# Editing a minibinder against a STAS domain

The target, a STAS domain-containing protein from Dactylosporangium: MTAERAPQEPATPTAASPAGHVEVLVTERLDVASVRRCQAMLAHALSRHPARLIVDLSRCSGIDATGIGVLLDAHRALWRQGSRLTLRAVPPEVWRMFVLARVDHVFDVVAQESAAAVPPQAG

The starting binder, 72 residues long: QIPPELFAGLSREMFRRFLDFYYDALSEPEPSEETRREIEFLGAAVDYMAEQKPEEYAEEIRRAREAARAAA

Predicted complex (target, then binder):
């Protein structure tokens, strides 16, 4: 059962076709040094007109205002197409920057996919 | 208040993108809370560039501030 409550439009909780969603893994900082690579990667994903774009940040080591701009650009582009950007596995360092920039409620954020498995709980 | 140091290193190319986003967001007649947060972030970028590079972006800053006033 999908717990996500998006728009009022009929939502299909079934798995989308590969053309229905696209996943992108960020493996470096999202900042001024990586901005061109990250923009190119996201532009390619957006050109496929996905119903949902998932950006996995589990390996993203940090972000600055330029990186937030890259994500905001993708967010607004998808919004115009009637689609949603989802950020997955946002690390604490990146989350802290979202809070400082006061954009912590702008992006849809979900837990890491491997967290759906039963992770070891070593208290 | 958004710390201005967050915008250190903001490139000319990205600032021009920010201005496009700003105008688009300001043009929304009934902005959502999400859009209001975006406007706050983008306005802070304009203020940062006005402080750090006032002559280089003078016309862009003036236009952005006029648009924000008109939208208010």
């Amino acid at each position: 059962m999908t717990a996500e409550r998006a728009p009022q439009e009929p939502a299909t909780p079934t798995a989308a076709s590969p053309a229905g969603h696209v996943e992108v893994l960020v493996t470096e900082r999202l900042d001024v040094a990586s901005v061109r690579r990250c923009q190119a990667m996201l532009a390619h994903a957006l050109s496929r007109h996905p119903a949902r774009l998932i950006v996995d940040l589990s390996r993203c080591s940090g972000i600055d205002a330029t990186g937030i701009g890259v994500l905001l650009d993708a967010h607004r582009a998808l919004w115009r197409q009637g689609s949603r950007l989802t950020l997955r596995a946002v690390p604490p360092e990146v989350w802290r920057m979202f809070v400082l920039a006061r954009v912590d409620h702008v992006f849809d954020v979900v837990a890491q996919e491997s967290a759906a498995a039963v992770p070891p709980q070593a208290g | 208040q958004i710390p201005p140091e967050l915008f250190a290193g903001l490139s000319r190319e990205m600032f021009r993108r920010f201005l496009d986003f700003y105008y688009d967001a300001l043009s929304e007649p009934e902005p959502s809370e999400e859009t209001r947060r975006e406007i706050e972030f983008l306005g802070a970028a304009v203020d940062y560039m006005a402080e750090q590079k006032p002559e280089e972006y003078a016309e862009e800053i003036r236009r952005a501030r006029e648009a924000a006033r008109a939208a208010a």

The binder lays an opening loop and two helices against the target. The site includes a helical face running from A65 to R80 and a loop from R102 to V106. All structures and outcomes here are computed, not measured. Each mutant is compared with the parent, the best design up to that point.

## 1. I2V, G9Y, E28L

Q: In the binder's loops, I2 rests on target A101 and R102, G9 grazes V32, and E28 salt-bridges to R76. Would I2V, G9Y and E28L mature predicted affinity?

A: No, it erodes sharply, and no reliable pose emerges. Losing the salt bridge or the flexible glycine could each contribute.

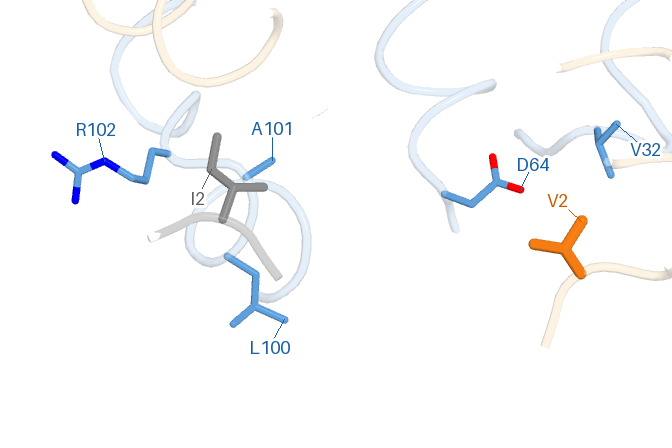
I2V overlaid on the parent's pose near target A101 and R102, with old side chains gray, new ones orange and target residues blue. The close-ups each come from a single predicted structure, whose polar contacts are dashed; some don't hold up in repeat predictions, and the text doesn't count them.

## 2. A25L

Q: A25, in helix 1, only brushes target R76. How does A25L compare with the parent in predicted affinity?

A: It matches closely. Leucine packs against R76, but binder E38 loses its salt bridge there while E34 finds target R84, so the changes may cancel. The parent stays.

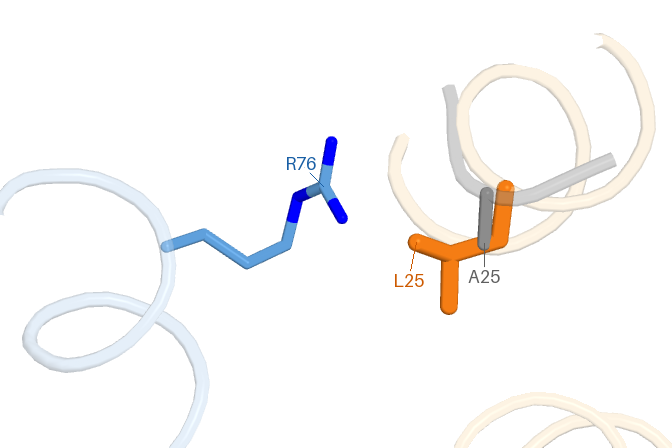
A25L beside target R76.

## 3. M14T

Q: M14, in helix 1, lies against target T66 and G69. How would M14T change modelled engagement?

A: It stays about the same. Threonine keeps only T66, suggesting that methionine's reach is dispensable. The edit is not kept.

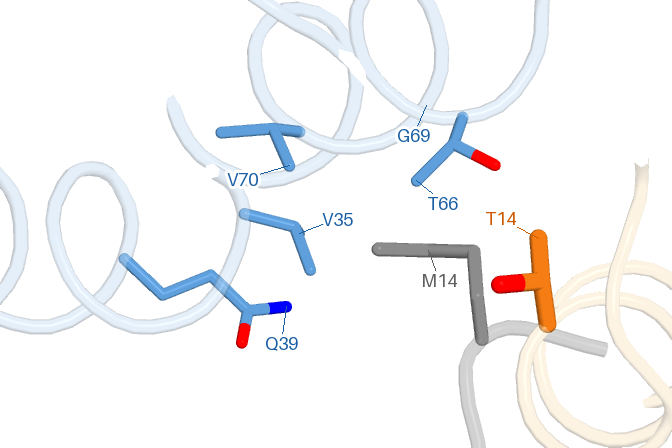
M14T near target T66 and G69.

## 4. D24Q, E38D, E40S

Q: D24 pairs with target R76 and R80, E38 contacts L72, H75, R76 and V106, and E40 pairs with R102. Would I regret ordering D24Q, E38D and E40S?

A: Probably; predicted binding gets far worse, with no dependable pose. Removing two acids and shortening a third plausibly suits these arginines poorly.

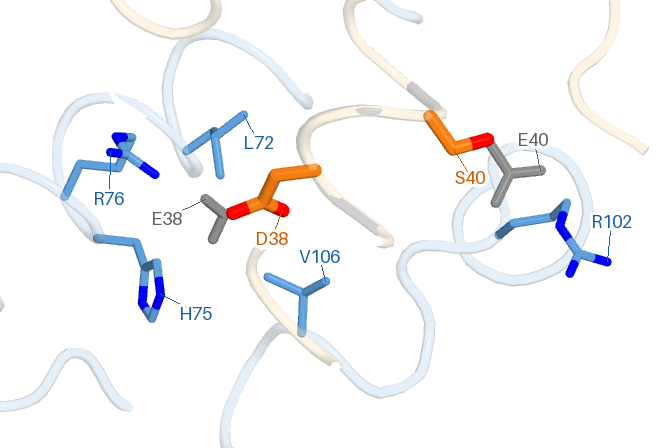
E38D and E40S overlaid on the parent's pose near target H75, R76 and R102.

## 5. F21T

Q: F21, in helix 1, leans on target D73. Is F21T expected to enhance or reduce affinity?

A: It is expected to enhance it, and this mutant becomes the parent. Threonine hydrogen-bonds to D73 and packs against L72 and R76, although binder R17 loses its salt bridge to D73. A smaller side chain likely fits this spot better than a bulky ring.

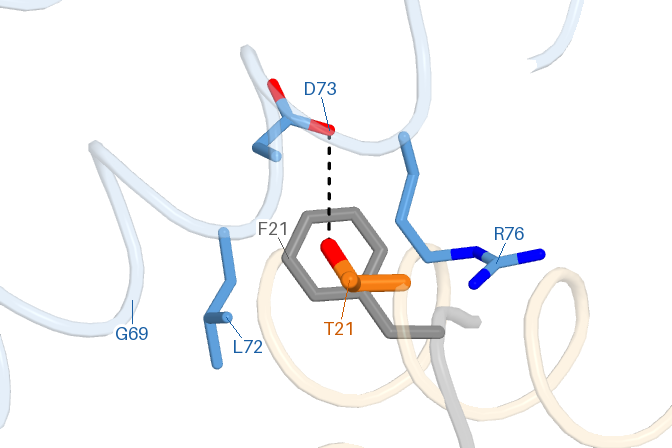
F21T among target L72, D73 and R76.

## 6. E38D

Q: E38, in helix 2, packs against target L72, R76 and V106, hydrogen-bonds to H75 and salt-bridges to R76. Would E38D alone mature predicted affinity?

A: No, it erodes badly, leaving no trustworthy pose. Aspartate keeps the charge but is one carbon shorter, so reach appears to matter. This edit could suffice to explain mutant 4.

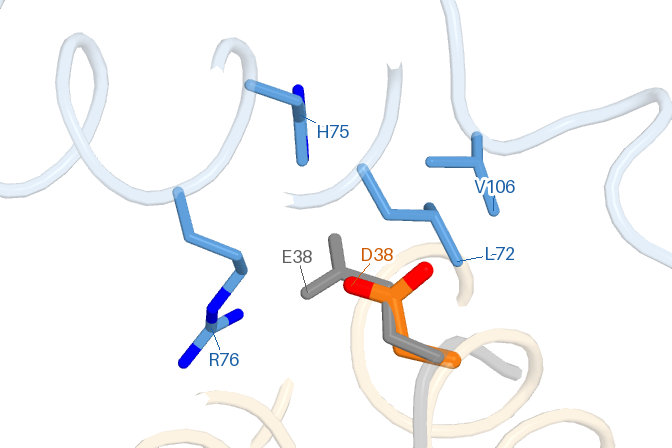
E38D with target L72, H75, R76 and V106.

## 7. Q1L, F18Y, E34L

Q: Q1 has no lasting contact, F18 sits on target T66 and G69, and E34 touches V106 and pairs with R84. How does the Q1L, F18Y, E34L mutant compare in predicted affinity?

A: It falls far short. L1 grazes R102, Y18 hydrogen-bonds to the A65 backbone, and L34 packs on W79 and R84. The lost salt bridge or a crowded hydroxyl might outweigh these gains, but neither is tested alone.

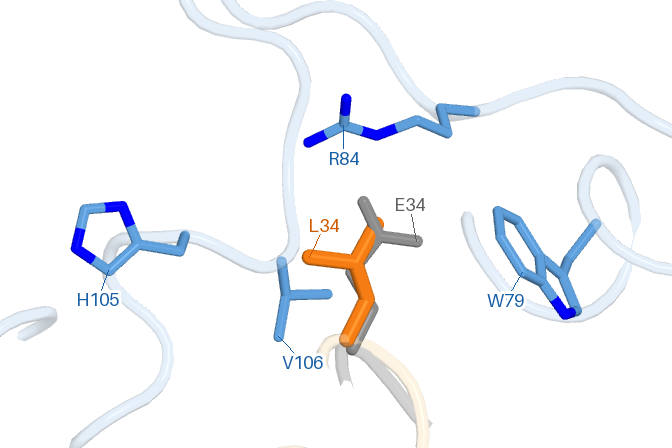
E34L near target W79, R84 and V106.

## 8. E38Y

Q: E38 combines packing with polar bonds to target H75 and R76. How would E38Y change modelled engagement?

A: It weakens it. Tyrosine still packs against L72, R76 and V106 but makes neither polar bond. A rigid ring may fit too awkwardly to repay that loss.

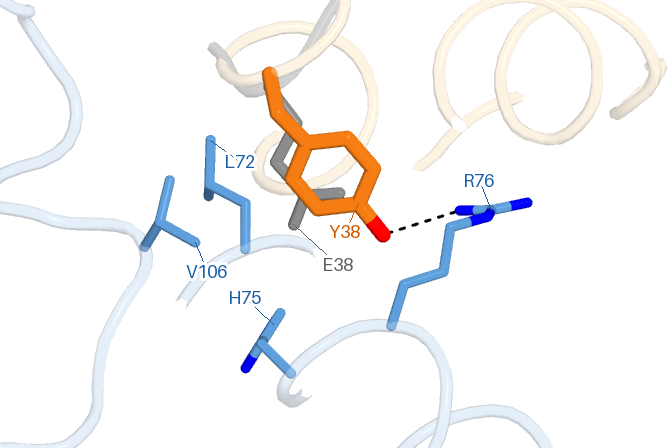
E38Y with target L72, H75, R76 and V106.

## 9. T21R, R37W, F41I

Q: T21 bonds to target D73, R37 touches V106 and the R102 backbone, and F41 nestles among A65, I68, L72, A101 and V103. Would I regret T21R, R37W and F41I?

A: Probably; predicted binding drops steeply and the pose is uncertain. Isoleucine may underfill the hydrophobic pocket, though either bulky newcomer could also interfere.

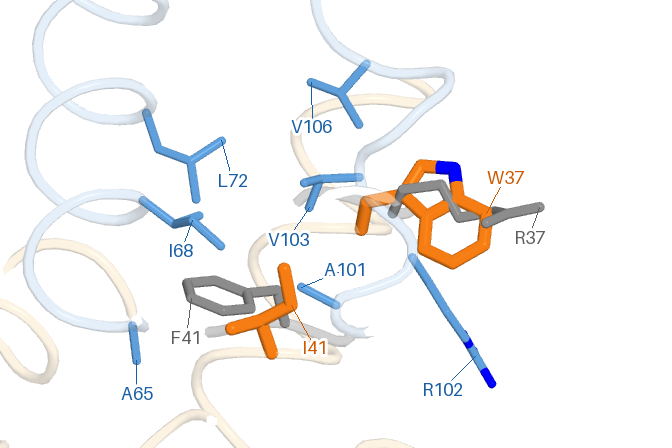
F41I and R37W near target I68, L72, R102 and V103.

## 10. Q1E, E34Q, E38D

Q: Q1 is free, E34 pairs with target R84, and E38 bonds to H75 and R76. Are Q1E, E34Q and E38D expected to enhance or reduce affinity?

A: They are expected to reduce it greatly. The binder adopts a different pose, where D38 meets R96 and L100, Q34 grazes R96, and E1 stays free. The new salt bridge at 38 probably reflects displacement from the original site.

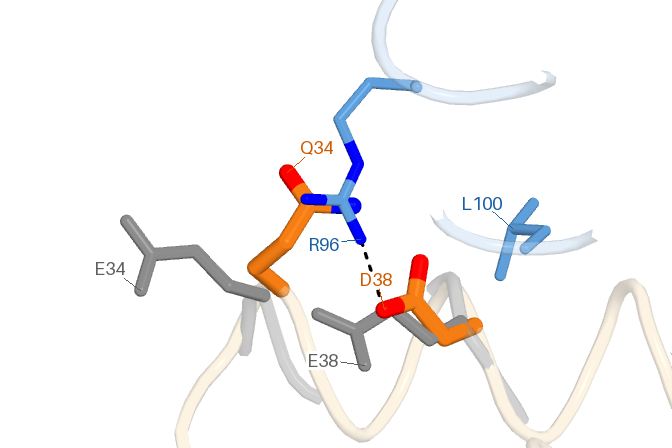
E38D and E34Q near target R96 and L100, with the old binder overlaid on the new pose.

## 11. S11T, M14H, E38M

Q: S11 makes no steady contact, M14 now touches target V35, Q39 and T66, and E38 lies between L72, H75, R76 and V106. Would S11T, M14H and E38M mature predicted affinity?

A: Yes, and all three carry forward. T11 brushes V32, H14 keeps T66, and M38 packs against all four of glutamate's neighbors. A long, flexible, nonpolar chain plausibly suits that partly greasy spot, although no edit can take sole credit.

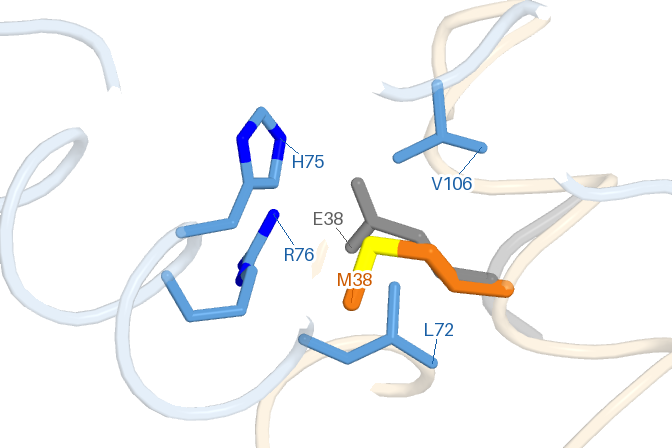
E38M with target L72, H75, R76 and V106.

## 12. Q1P, T21F, M38E

Q: Q1 now grazes target R102, T21 lightly touches D73 and R76, and M38 packs between L72 and V106. How does the Q1P, T21F, M38E mutant compare in predicted affinity?

A: It falls far short. P1 holds no contact, F21 leans on D73, and E38 regains its R76 salt bridge but not its H75 bond. Two edits undo parts of earlier gains, which likely contributes.

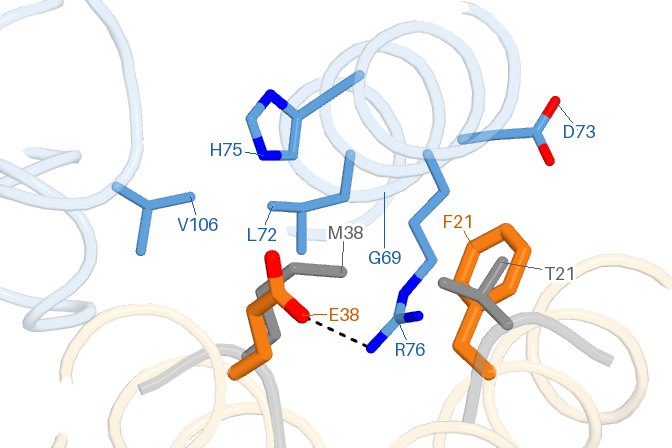
M38E and T21F near target L72, D73 and R76.

## 13. E28D, M38Q, F41V

Q: E28 pairs with target R76 and touches W79, while M38 and F41 both press on L72. How would E28D, M38Q and F41V change modelled engagement?

A: They weaken it greatly, and no convincing pose remains. A shorter acid, a polar residue at 38 and a smaller pocket filler could each loosen the fit.

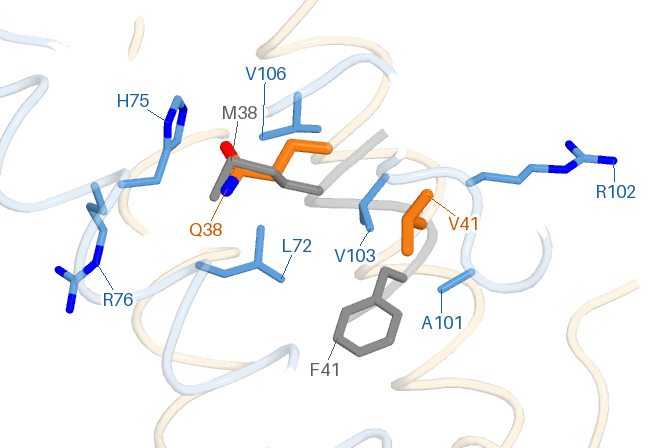
F41V and M38Q near target L72, V103 and V106.

## 14. T21L, Y23H, R37E

Q: T21 skims target D73 and R76, Y23 has no steady partner, and R37 touches V106 close to the likewise positive R102. Would I regret T21L, Y23H and R37E?

A: No, predicted binding improves, making this the new parent. L21 packs against L72, D73 and R76, while H23 stays free. E37 hydrogen-bonds to H105 and the backbone of D104 and H105, despite D104's negative charge. Fuller packing and relief from R102's repulsion may both help.

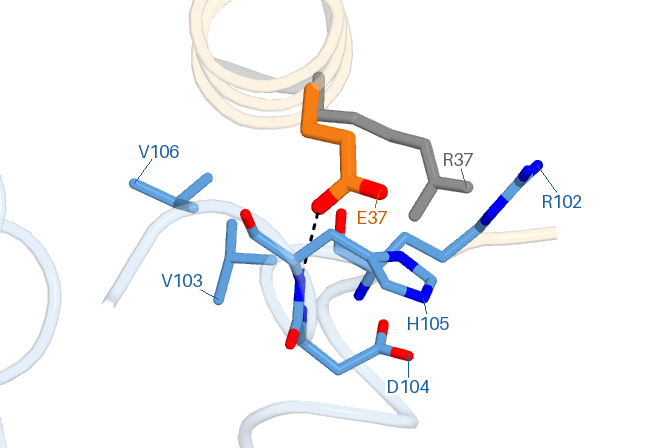
R37E beside the target loop from R102 to V106.

## 15. L21F, A25L, M38Q

Q: L21 contacts target L72, D73 and R76, A25 brushes R76, and M38 touches L72, R76 and V106. Are L21F, A25L and M38Q expected to enhance or reduce affinity?

A: They are expected to reduce it sharply. F21 loses D73, L25 meets W79, Q38 loses R76, and binder E28's salt bridge to R76 breaks. A25L was neutral in an earlier parent, so suspicion falls more on the other two.

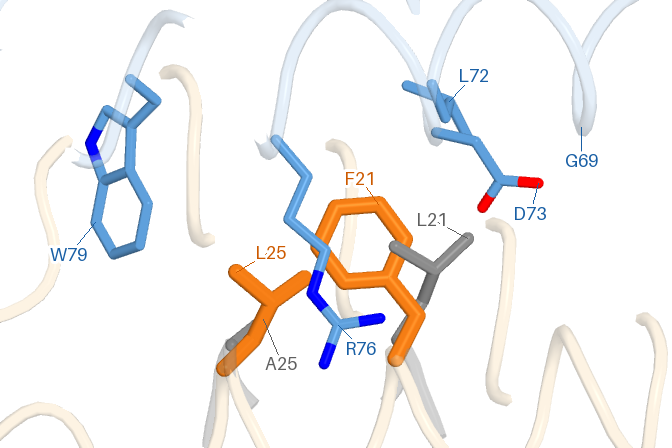
L21F and A25L near target L72, R76 and W79.

## 16. L21H, D24Q, E40Y

Q: L21 rests against target D73 and its neighbors, D24 salt-bridges to R76 and R80, and E40 to R102. Would L21H, D24Q and E40Y mature predicted affinity?

A: No, it erodes heavily. H21 adds a hydrogen bond to D73, but Q24 hardly reaches its arginines and Y40 merely packs on R102. The lost salt bridges are a likely cause.

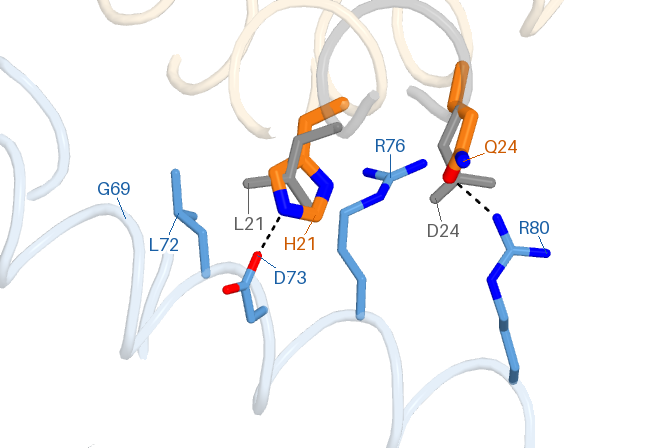
L21H and D24Q near target D73, R76 and R80.

## 17. R17Q, D24K, E37K

Q: R17 pairs with target D73, D24 with R76 and R80, and E37 bonds to the loop at D104 and H105. How does the R17Q, D24K, E37K mutant compare in predicted affinity?

A: It falls far short, without a credible pose. Glutamine cannot form a salt bridge, and both lysines probably bring positive charge near target arginines.

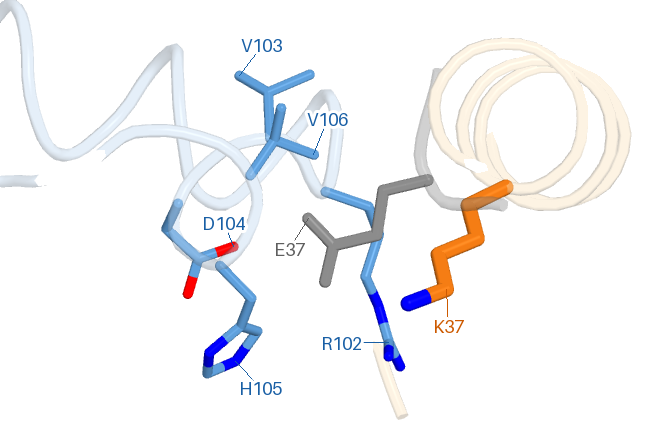
E37K beside target R102, D104 and H105.

## 18. E34S

Q: E34, in helix 2, now touches only target V106. How would E34S change modelled engagement?

A: It leaves it essentially unchanged. Serine keeps that contact, and binder E28 gains a hydrogen bond to W79. The charge at 34 seems dispensable here, and the parent stays.

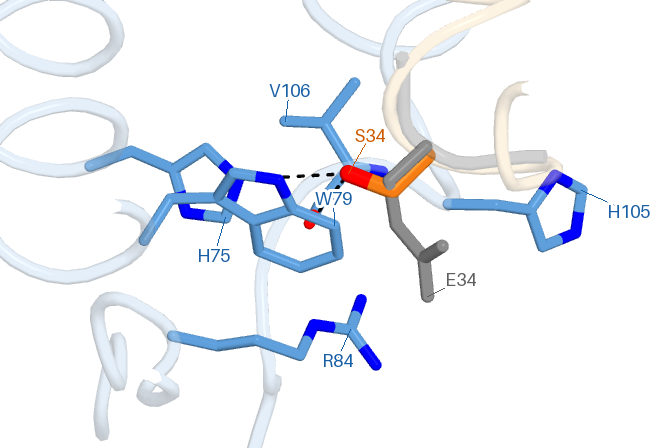
E34S near target W79 and V106.

## What this target wants

The best design is mutant 14: QIPPELFAGLTREHFRRFLDLYHDALSEPEPSEETREMIEFLGAAVDYMAEQKPEEYAEEIRRAREAARAAA

It carries S11T, M14H, F21L, Y23H, R37E and E38M. It is predicted to bind far better than the start, with a confidently modelled interface.

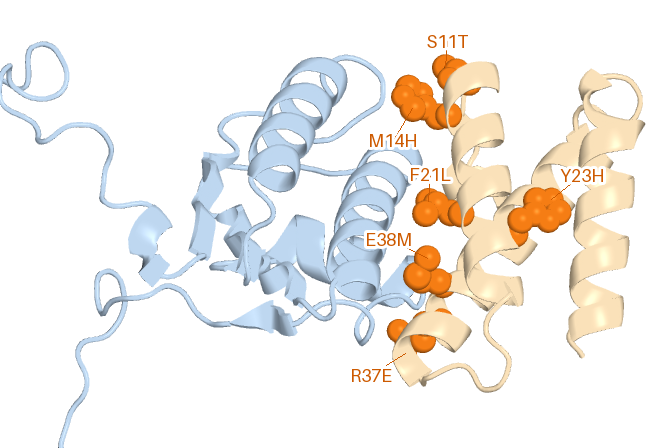
The final complex, with the target pale blue, the binder pale orange and side chains that differ from the start as orange spheres.

The predictions favor a hydrophobic center. Binder F41 fills the pocket of target A65, I68, L72, A101 and V103, while F18 covers A65 and G69. Position 38 does well with long, flexible methionine, and position 21 with a modest side chain such as leucine or threonine.

Around that center, they favor acids at binder 24, 28 and 40 facing target R76, R80 and R102, glutamate at 37 for the loop at H105, and R17 opposite D73. Positions 14 and 34 appear more forgiving.

The predictions argue against aspartate or tyrosine at 38 and phenylalanine at 21, each compared through a single edit. Shrinking F41 or removing the acids that face arginines also looks risky, though that evidence comes only from combined edits.